The binder covers a long, largely hydrophobic helical face of an archaeal DUF3194 domain-containing protein, along with a neighbouring helix and strand. It is a 64-residue minibinder made of two helices. All structures and binding outcomes here come from prediction, not experiment.

Target: MADEGKVQKILIRAVIEIAGFPKEHIEATMKKLMENIKENFNLDKYDIFEANQIDKVWSTFSEVEIYFDGVDKVIGFCIDYLPSSVEILEPKNVNIENFKFADVINDLIGKLHQYETVIRSLRASNIRMKKKIEDEGKTGETETQDDTSESD

Starting binder: SEEEKQKVLRMLSRLMRELREIEADSRELIEALGPDAGEAERNLAIATQIYRHVKTLYKIVASI

In silico complex, binder last:
């Protein structure tokens, strides 16, 4: 009833990157992610690229093209799926109703506060490591680390 | 409103700067810690990933 066919159809191209260990886990995680996107969005096409090792971390990425009904849905996707880049392919100009704009802004503010918390944690971690270096004389006994940790 | 949009863009810009600082600090720690640098490498990876996402959000919000 409230839908009058005014919804702007938007095509985006997005790149989603997954990094971590080991290579096979990251590749499987990407495949599961693409299956999820196929199920939940109007996926036009996609490619998955072979994983590469960068700075001791395996990384894979995918490129997706997805149709959305409104820029608010695009932003929701970006908040939920964390693409590393997005390009709006169509249309050249996007429009959003004022009440939807307020909802988008509130969702973004919530996500930004989550990132502020993570940033504080990363700073505290780096400060702790700087203190360890200043307390030198103990670093030679550090355990050999196993590289089985996971990301995501 | 345009004022709310600009406020969000300023927040995103600030986060990008902070993440660049964390990346730089983490790289220095990686060099200093050598074989003990696992946590610093993780911090670098997390900061870089979040930076890319924040930059993507900035571009989208700016296009509205």
């Amino acid at each position: 009833m409230a839908d009058e066919g005014k919804v702007q159809k938007i095509l985006i191209r997005a790149v989603i990157e997954i990094a971590g260990f080991p290579k096979e886990h990251i590749e499987a995680t990407m495949k599961k992610l693409m299956e999820n996107i196929k199920e939940n969005f109007n996926l036009d096409k996609y490619d998955i690229f072979e994983a590469n090792q960068i700075d001791k971390v395996w990384s894979t990425f995918s490129e997706v093209e997805i149709y959305f009904d409104g820029v608010d849905k695009v932003i929701g996707f970006c908040i939920d799926y964390l693409p590393s880049s997005v390009e709006i392919l169509e249309p050249k100009n996007v429009n959003i109703e004022n009440f939807k704009f307020a909802d988008v802004i509130n969702d973004l503010i919530g996500k930004l506060h989550q990132y502020e918390t993570v940033i504080r944690s990363l700073r505290a971690s780096n400060i702790r490591m700087k203190k360890k270096i200043e307390d030198e004389g103990k670093t030679g006994e550090t355990e050999t680390q196993d590289d089985t940790s996971e990301s995501d | 409103s345009e004022e709310e949009k600009q406020k969000v863009l300023r927040m995103l810009s600030r986060l990008m700067r902070e993440l660049r600082e964390i990346e730089a600090d983490s790289r220095e720690l990686i060099e200093a810690l050598g074989p003990d640098a696992g946590e610093a490498e993780r911090n670098l990876a997390i900061a870089t990933q979040i930076y890319r996402h924040v930059k993507t959000l900035y571009k989208i919000v700016a296009s509205i």

Mutations always refer to the binder. Each variant is built on and compared with the baseline, the best design so far.

Q: Binder L33 rests on target M129 and I133, and the terminal I64 on target V71 and F101. Is L33M with I64Q harmful or helpful to the complex?

A: Harmful, by prediction. M33 keeps both partners, but Q64 finds no steady contact, and the first helix loses some packing. A polar amide probably suits that hydrophobic patch poorly.

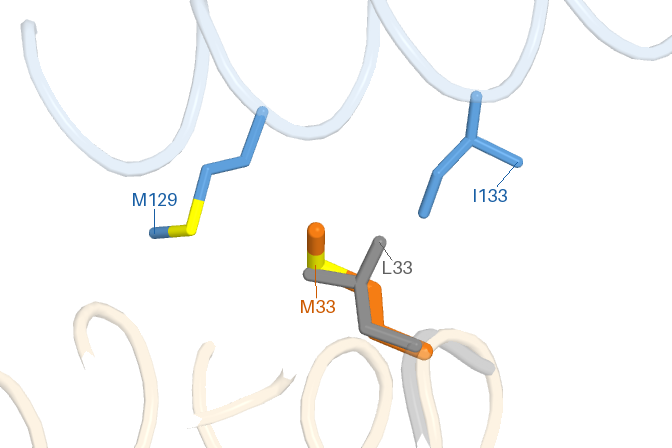
L33M beside target M129 and I133, with the old binder overlaid on the new pose, the old side chain gray, the new one orange and target residues blue. Here and below, any dashes link polar atoms that lie close in one sampled model; the text counts only contacts that most of the models share.

Q: Binder L29 lies against target N126, M129 and K130, while loop residue D36 has no steady partner. Does L29V with D36W affect binding?

A: It doesn't appear to in the model. The shorter V29 gives up N126, and W36 also lacks a partner. A new salt bridge from binder E28 to target K130 may compensate.

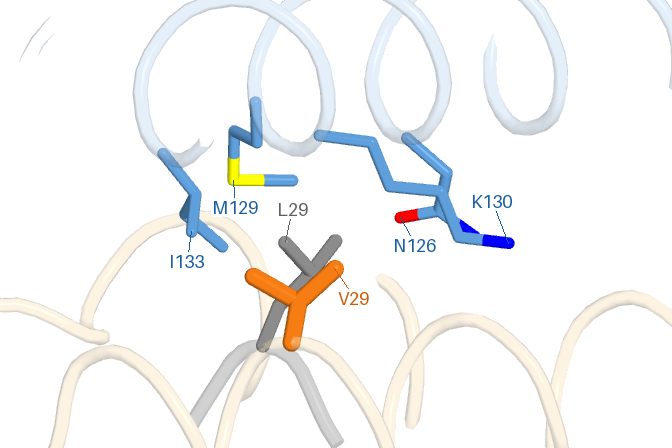
L29V with target N126, M129, K130 and I133.

Q: Binder L15 contacts target L112 and I119, and binder L19 also meets I119. Would L15I with L19M count as affinity maturation?

A: No, predicted affinity stays flat. Both keep their partners, and I15 adds target Y115. This stretch seems to accept similar hydrophobic side chains.

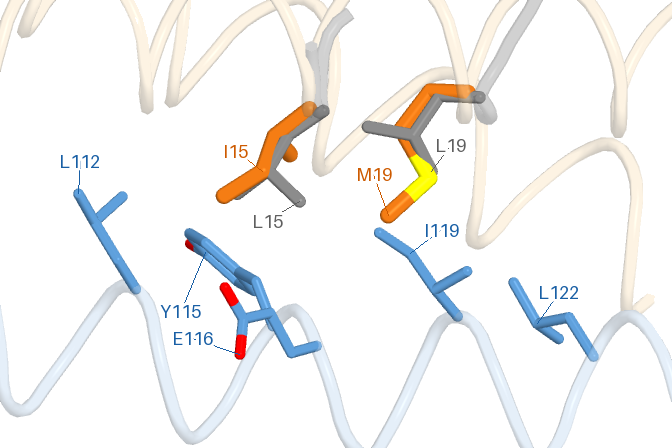
L15I and L19M with target L112, Y115, E116, I119 and L122.

Q: In the second helix, A47 grazes target L122, and I50 sits on target Y115 and V118. Would A47L with I50K tighten or loosen the grip?

A: Loosen it, the model suggests. L47 packs against L122, but K50 loses V118, and binder H53 loses its hydrogen bond to the target C78 backbone. Placing a charge among hydrophobic residues is a plausible cost.

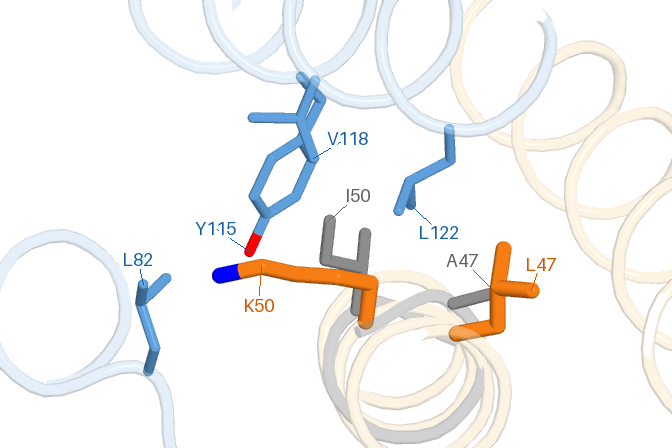
I50K and A47L with target L82, Y115, V118 and L122.

Q: Binder I22 touches target I119, L122 and R123. Binder N43 touches L122 and hydrogen-bonds to target S125 and N126. How does I22L with N43H fare against the baseline?

A: About equally, as computed. L22 drops R123, while H43 keeps the N126 bond and packs against S125 instead of bonding to it. Each probably preserves enough of its old role.

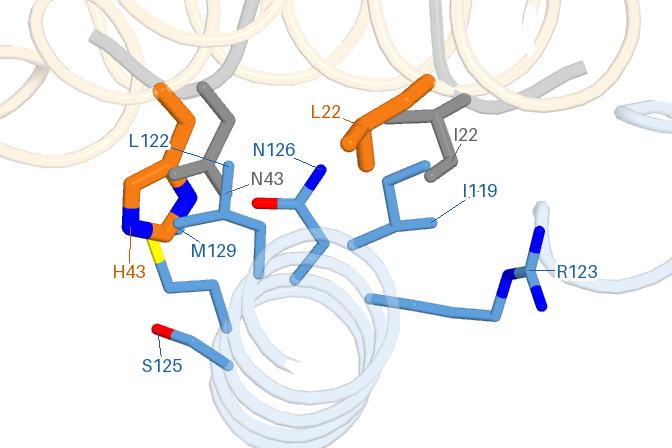
N43H and I22L with target I119, L122, R123, S125, N126 and M129.

Q: Binder A32 only brushes target I133, and D36 makes no lasting contact. Is A32F with D36L harmful or helpful?

A: Neither; the prediction is roughly neutral. F32 settles on I133 and L36 stays unengaged, while binder L33 loses target M129. The gain and loss may cancel.

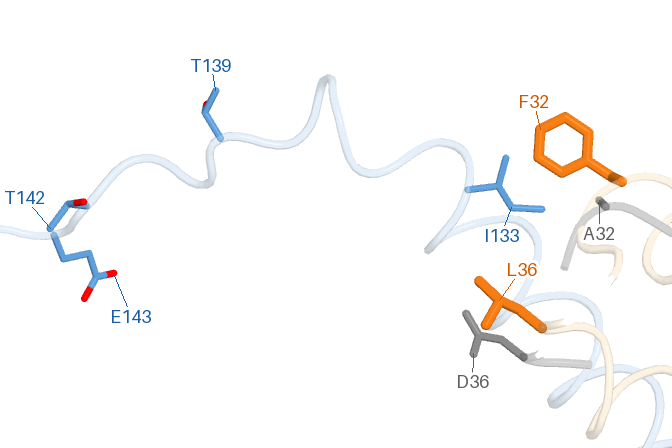
A32F and D36L with target I133, T139, T142 and E143.

Q: Binder A32 lies at the edge of target I133, and binder L57 rests on target L108. Does A32V with L57F affect binding?

A: It seems to: predicted binding improves, and both mutations enter the baseline. V32 packs on I133, and F57 spans target C78, I79 and L108, though a few contacts elsewhere lapse. The ring probably fills a hydrophobic pocket more fully than leucine, but neither mutation is tested alone.

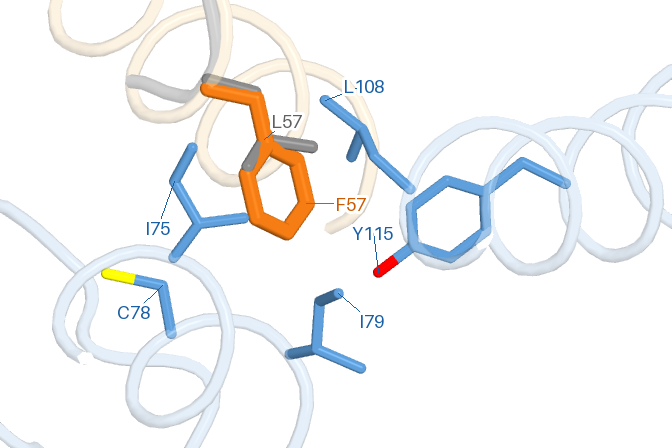
L57F with target I75, C78, I79, L108 and Y115.

Q: Binder E21 forms a salt bridge with target R123, and F57 contacts target C78, I79 and L108. Would E21Y with F57W mature affinity?

A: No, it erodes predicted affinity. Y21 has no steady partner, W57 loses C78, and binder I60 comes off target V86. The missing charge pair, an oversized ring or both could be responsible.

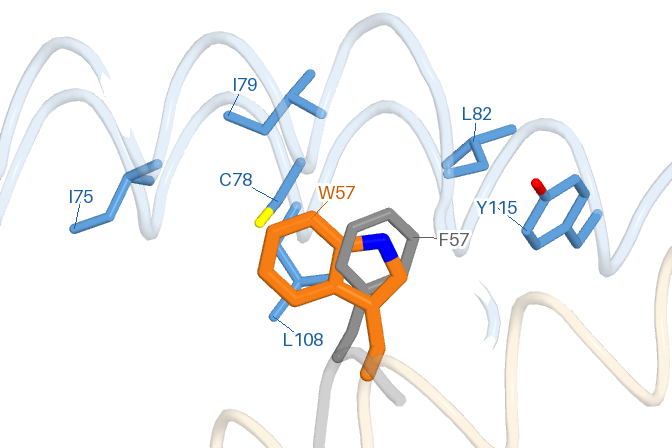
F57W with target I75, C78, I79, L82, L108 and Y115.

Q: Binder L33 now touches only target I133, and I46 leans on target L122. Would L33I with I46M tighten or loosen the grip?

A: Neither, going by the model. I33 keeps I133, M46 adds target V118, and binder H53 bonds to the target L82 backbone. The contacts don't explain why these additions bring no gain.

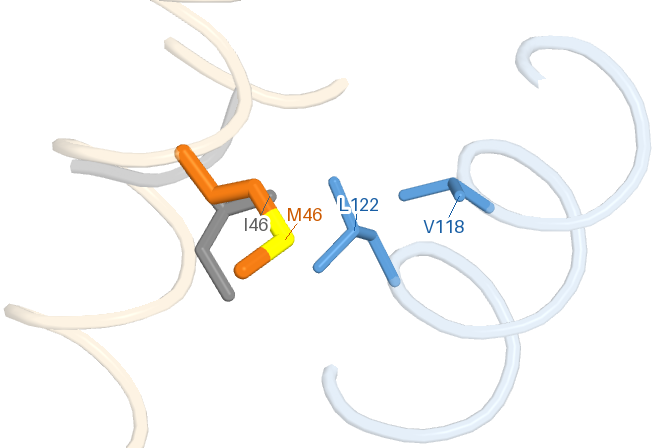
I46M with target V118 and L122.

Q: Binder A40 sits against target M129, and F57 against target C78, I79 and L108. How does A40S with F57I fare?

A: It is predicted to fare far worse. S40 scarcely reaches M129, I57 only skims L108, and binder H53 stops packing on target Y115. The smaller, β-branched isoleucine likely leaves the pocket underfilled, and the polar serine may add to the cost.

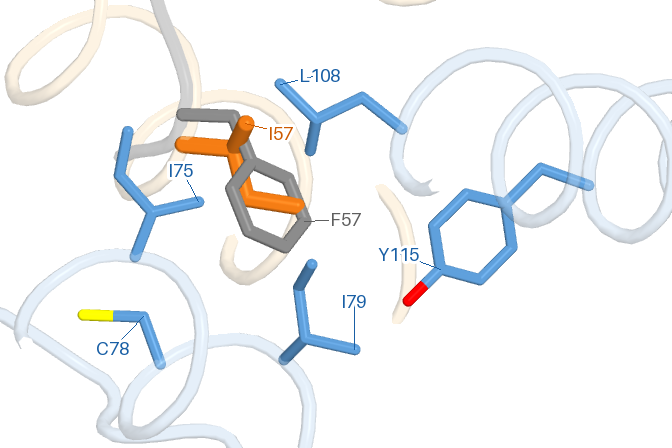
F57I with target I75, C78, I79, L108 and Y115.

Q: Binder L29 covers target N126, M129 and K130, and L33 meets target I133. Is L29R with L33V harmful or helpful?

A: Roughly neutral in the prediction. R29 keeps only M129, V33 loses steady contact, and the salt bridge from binder D25 to target K130 disappears. This end of the interface seems to contribute little.

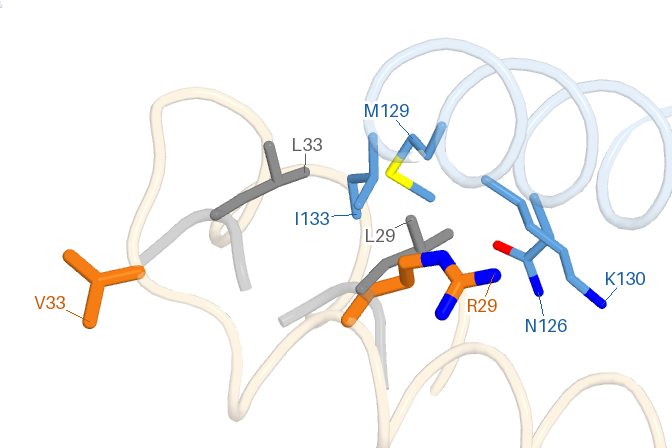
L29R and L33V with target N126, M129, K130 and I133.

Q: Binder L12 touches target L112, and V54 touches target Y115. Does L12I with V54A affect binding?

A: The model suggests not. I12 holds L112, while A54 falls short of Y115. New packing by the first helix on target H113, E116 and I119 may offset that loss.

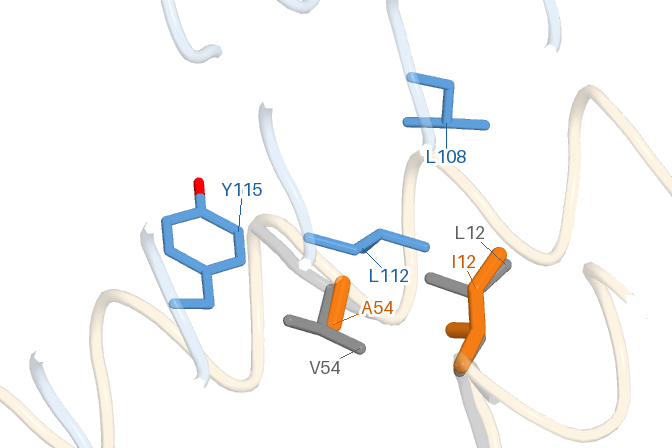
L12I and V54A with target L108, L112 and Y115.

Q: Binder L19 contacts target I119, and I60 nestles among target I75, C78 and V86. Would L19M with I60M mature affinity?

A: No, computed affinity falls. M19 keeps I119, but M60 only brushes target V74, I75 and C78, and binder R14 loses its salt bridge to target E116. Since L19M appeared earlier in a neutral variant, a poor fit of the flexible M60 is the likelier cause.

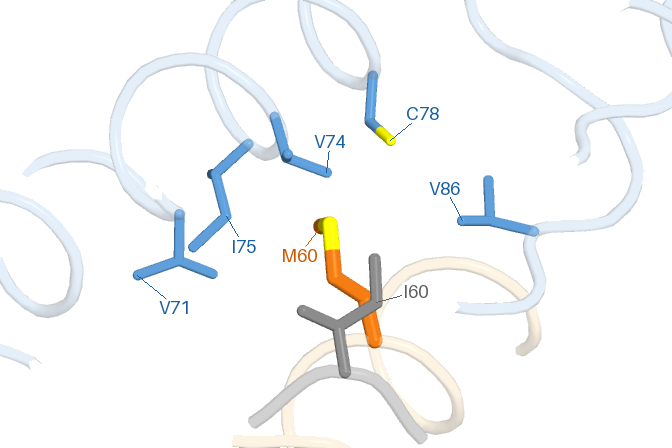
I60M with target V71, V74, I75, C78 and V86.

Q: Binder E18 pairs with target R123, while E39 hydrogen-bonds to target S125 and lies on M129. Would E18D with E39W tighten or loosen the grip?

A: Neither is expected. D18 retains the salt bridge, and W39 keeps M129 without the hydrogen bond, which suggests that bond is dispensable.

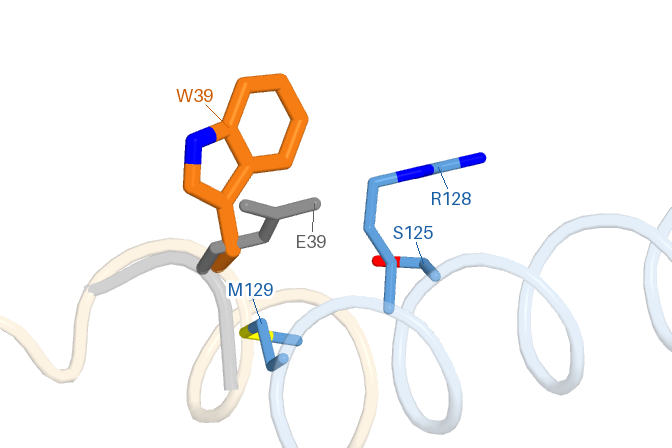
E39W with target S125, R128 and M129.

Q: Binder K5 rests on target F101, and E18 makes its salt bridge with target R123. How does K5V with E18F fare?

A: Worse, by prediction. V5 still meets F101, while F18 trades the salt bridge for packing on target I119. Given that aspartate is tolerated here, the lost negative charge may matter, although K5V could contribute.

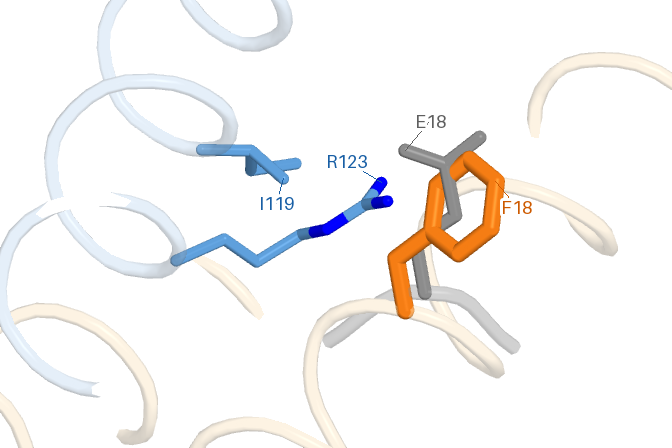
E18F with target I119 and R123.

Q: Binder R52 makes only glancing contact with target S84, and I64 lies on target V71 and F101. Is R52K with I64V harmful or helpful?

A: Helpful, as modelled, and both mutations join the baseline. K52 packs on S84 and forms a salt bridge with target E17. V64 keeps its partners and adds target V94 and I96. The charge pair and a snugger hydrophobic terminus could each help.

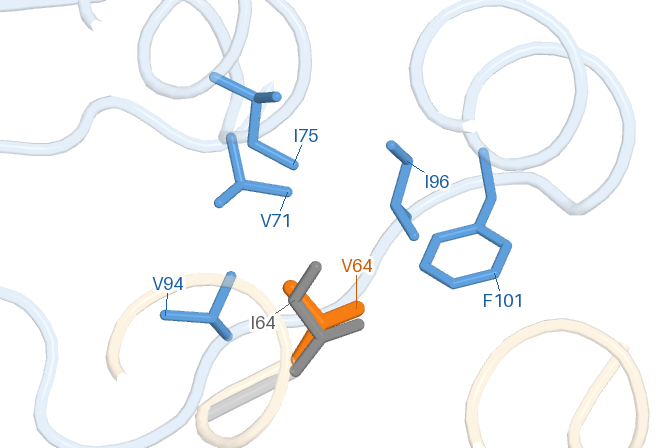
I64V with target V71, I75, V94, I96 and F101.

Q: Binder S1 grazes target N98 and F101. Binder T56 hydrogen-bonds to the target S84 backbone and contacts S85 and V86. Does S1R with T56V affect binding?

A: It seems to: predicted binding improves, and both mutations are kept. R1 hydrogen-bonds to target N98 and the I96 backbone, and packs on N98 and F101. V56 gives up its hydrogen bond but contacts target C78, S84, S85 and V86. Arginine's reach and valine's nonpolar surface may both contribute.

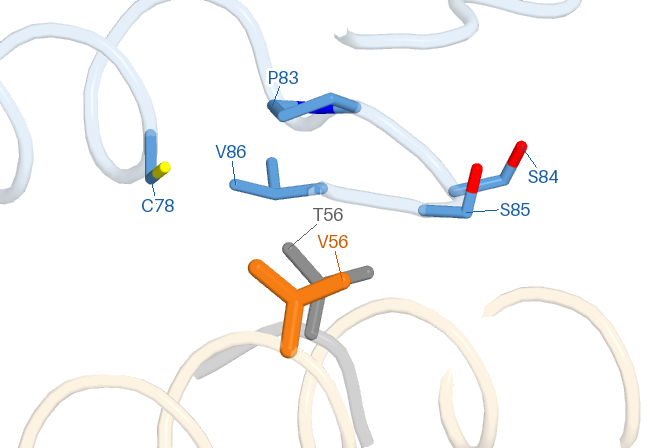
T56V with target C78, P83, S84, S85 and V86.

The best design carries S1R, A32V, R52K, T56V, L57F and I64V. Its modelled interface is confident, and it is predicted to bind far better than the start.

Final binder: REEEKQKVLRMLSRLMRELREIEADSRELIEVLGPDAGEAERNLAIATQIYKHVKVFYKIVASV

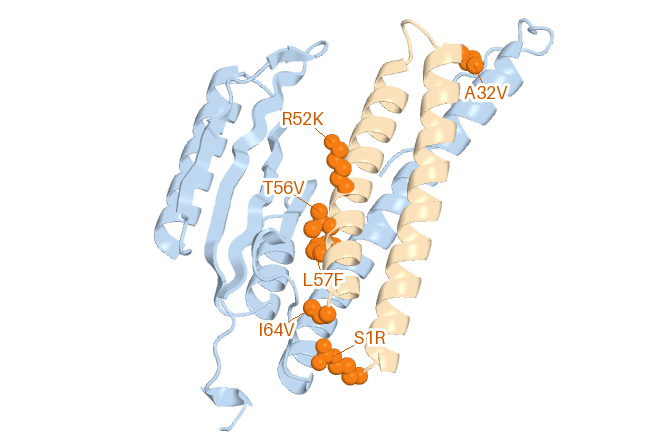
The final complex, with the target pale blue, the binder pale orange and side chains that differ from the start as orange spheres.

Because the mutations come in pairs, preferences at single positions are inferences. The predictions favor a well-fitted hydrophobic core along the binder's second helix: phenylalanine at 57 against target C78, I79 and L108, isoleucine at 50 and 60, and valine at 56 and 64. On the first helix, aliphatic residues at 12, 15, 19 and 22 cover target L112, I119 and L122, and accept conservative swaps.

Around that core, they favor acidic residues at binder 18 and 21 facing target R123, lysine at 52 facing target E17, and arginine at 1 reaching target N98. Binder positions 29, 33, 36 and 39 appear forgiving.

The predictions disfavor variants that put isoleucine or tryptophan at binder 57, methionine at 60, lysine at 50 or glutamine at 64, or that replace either acid facing target R123 with an aromatic ring.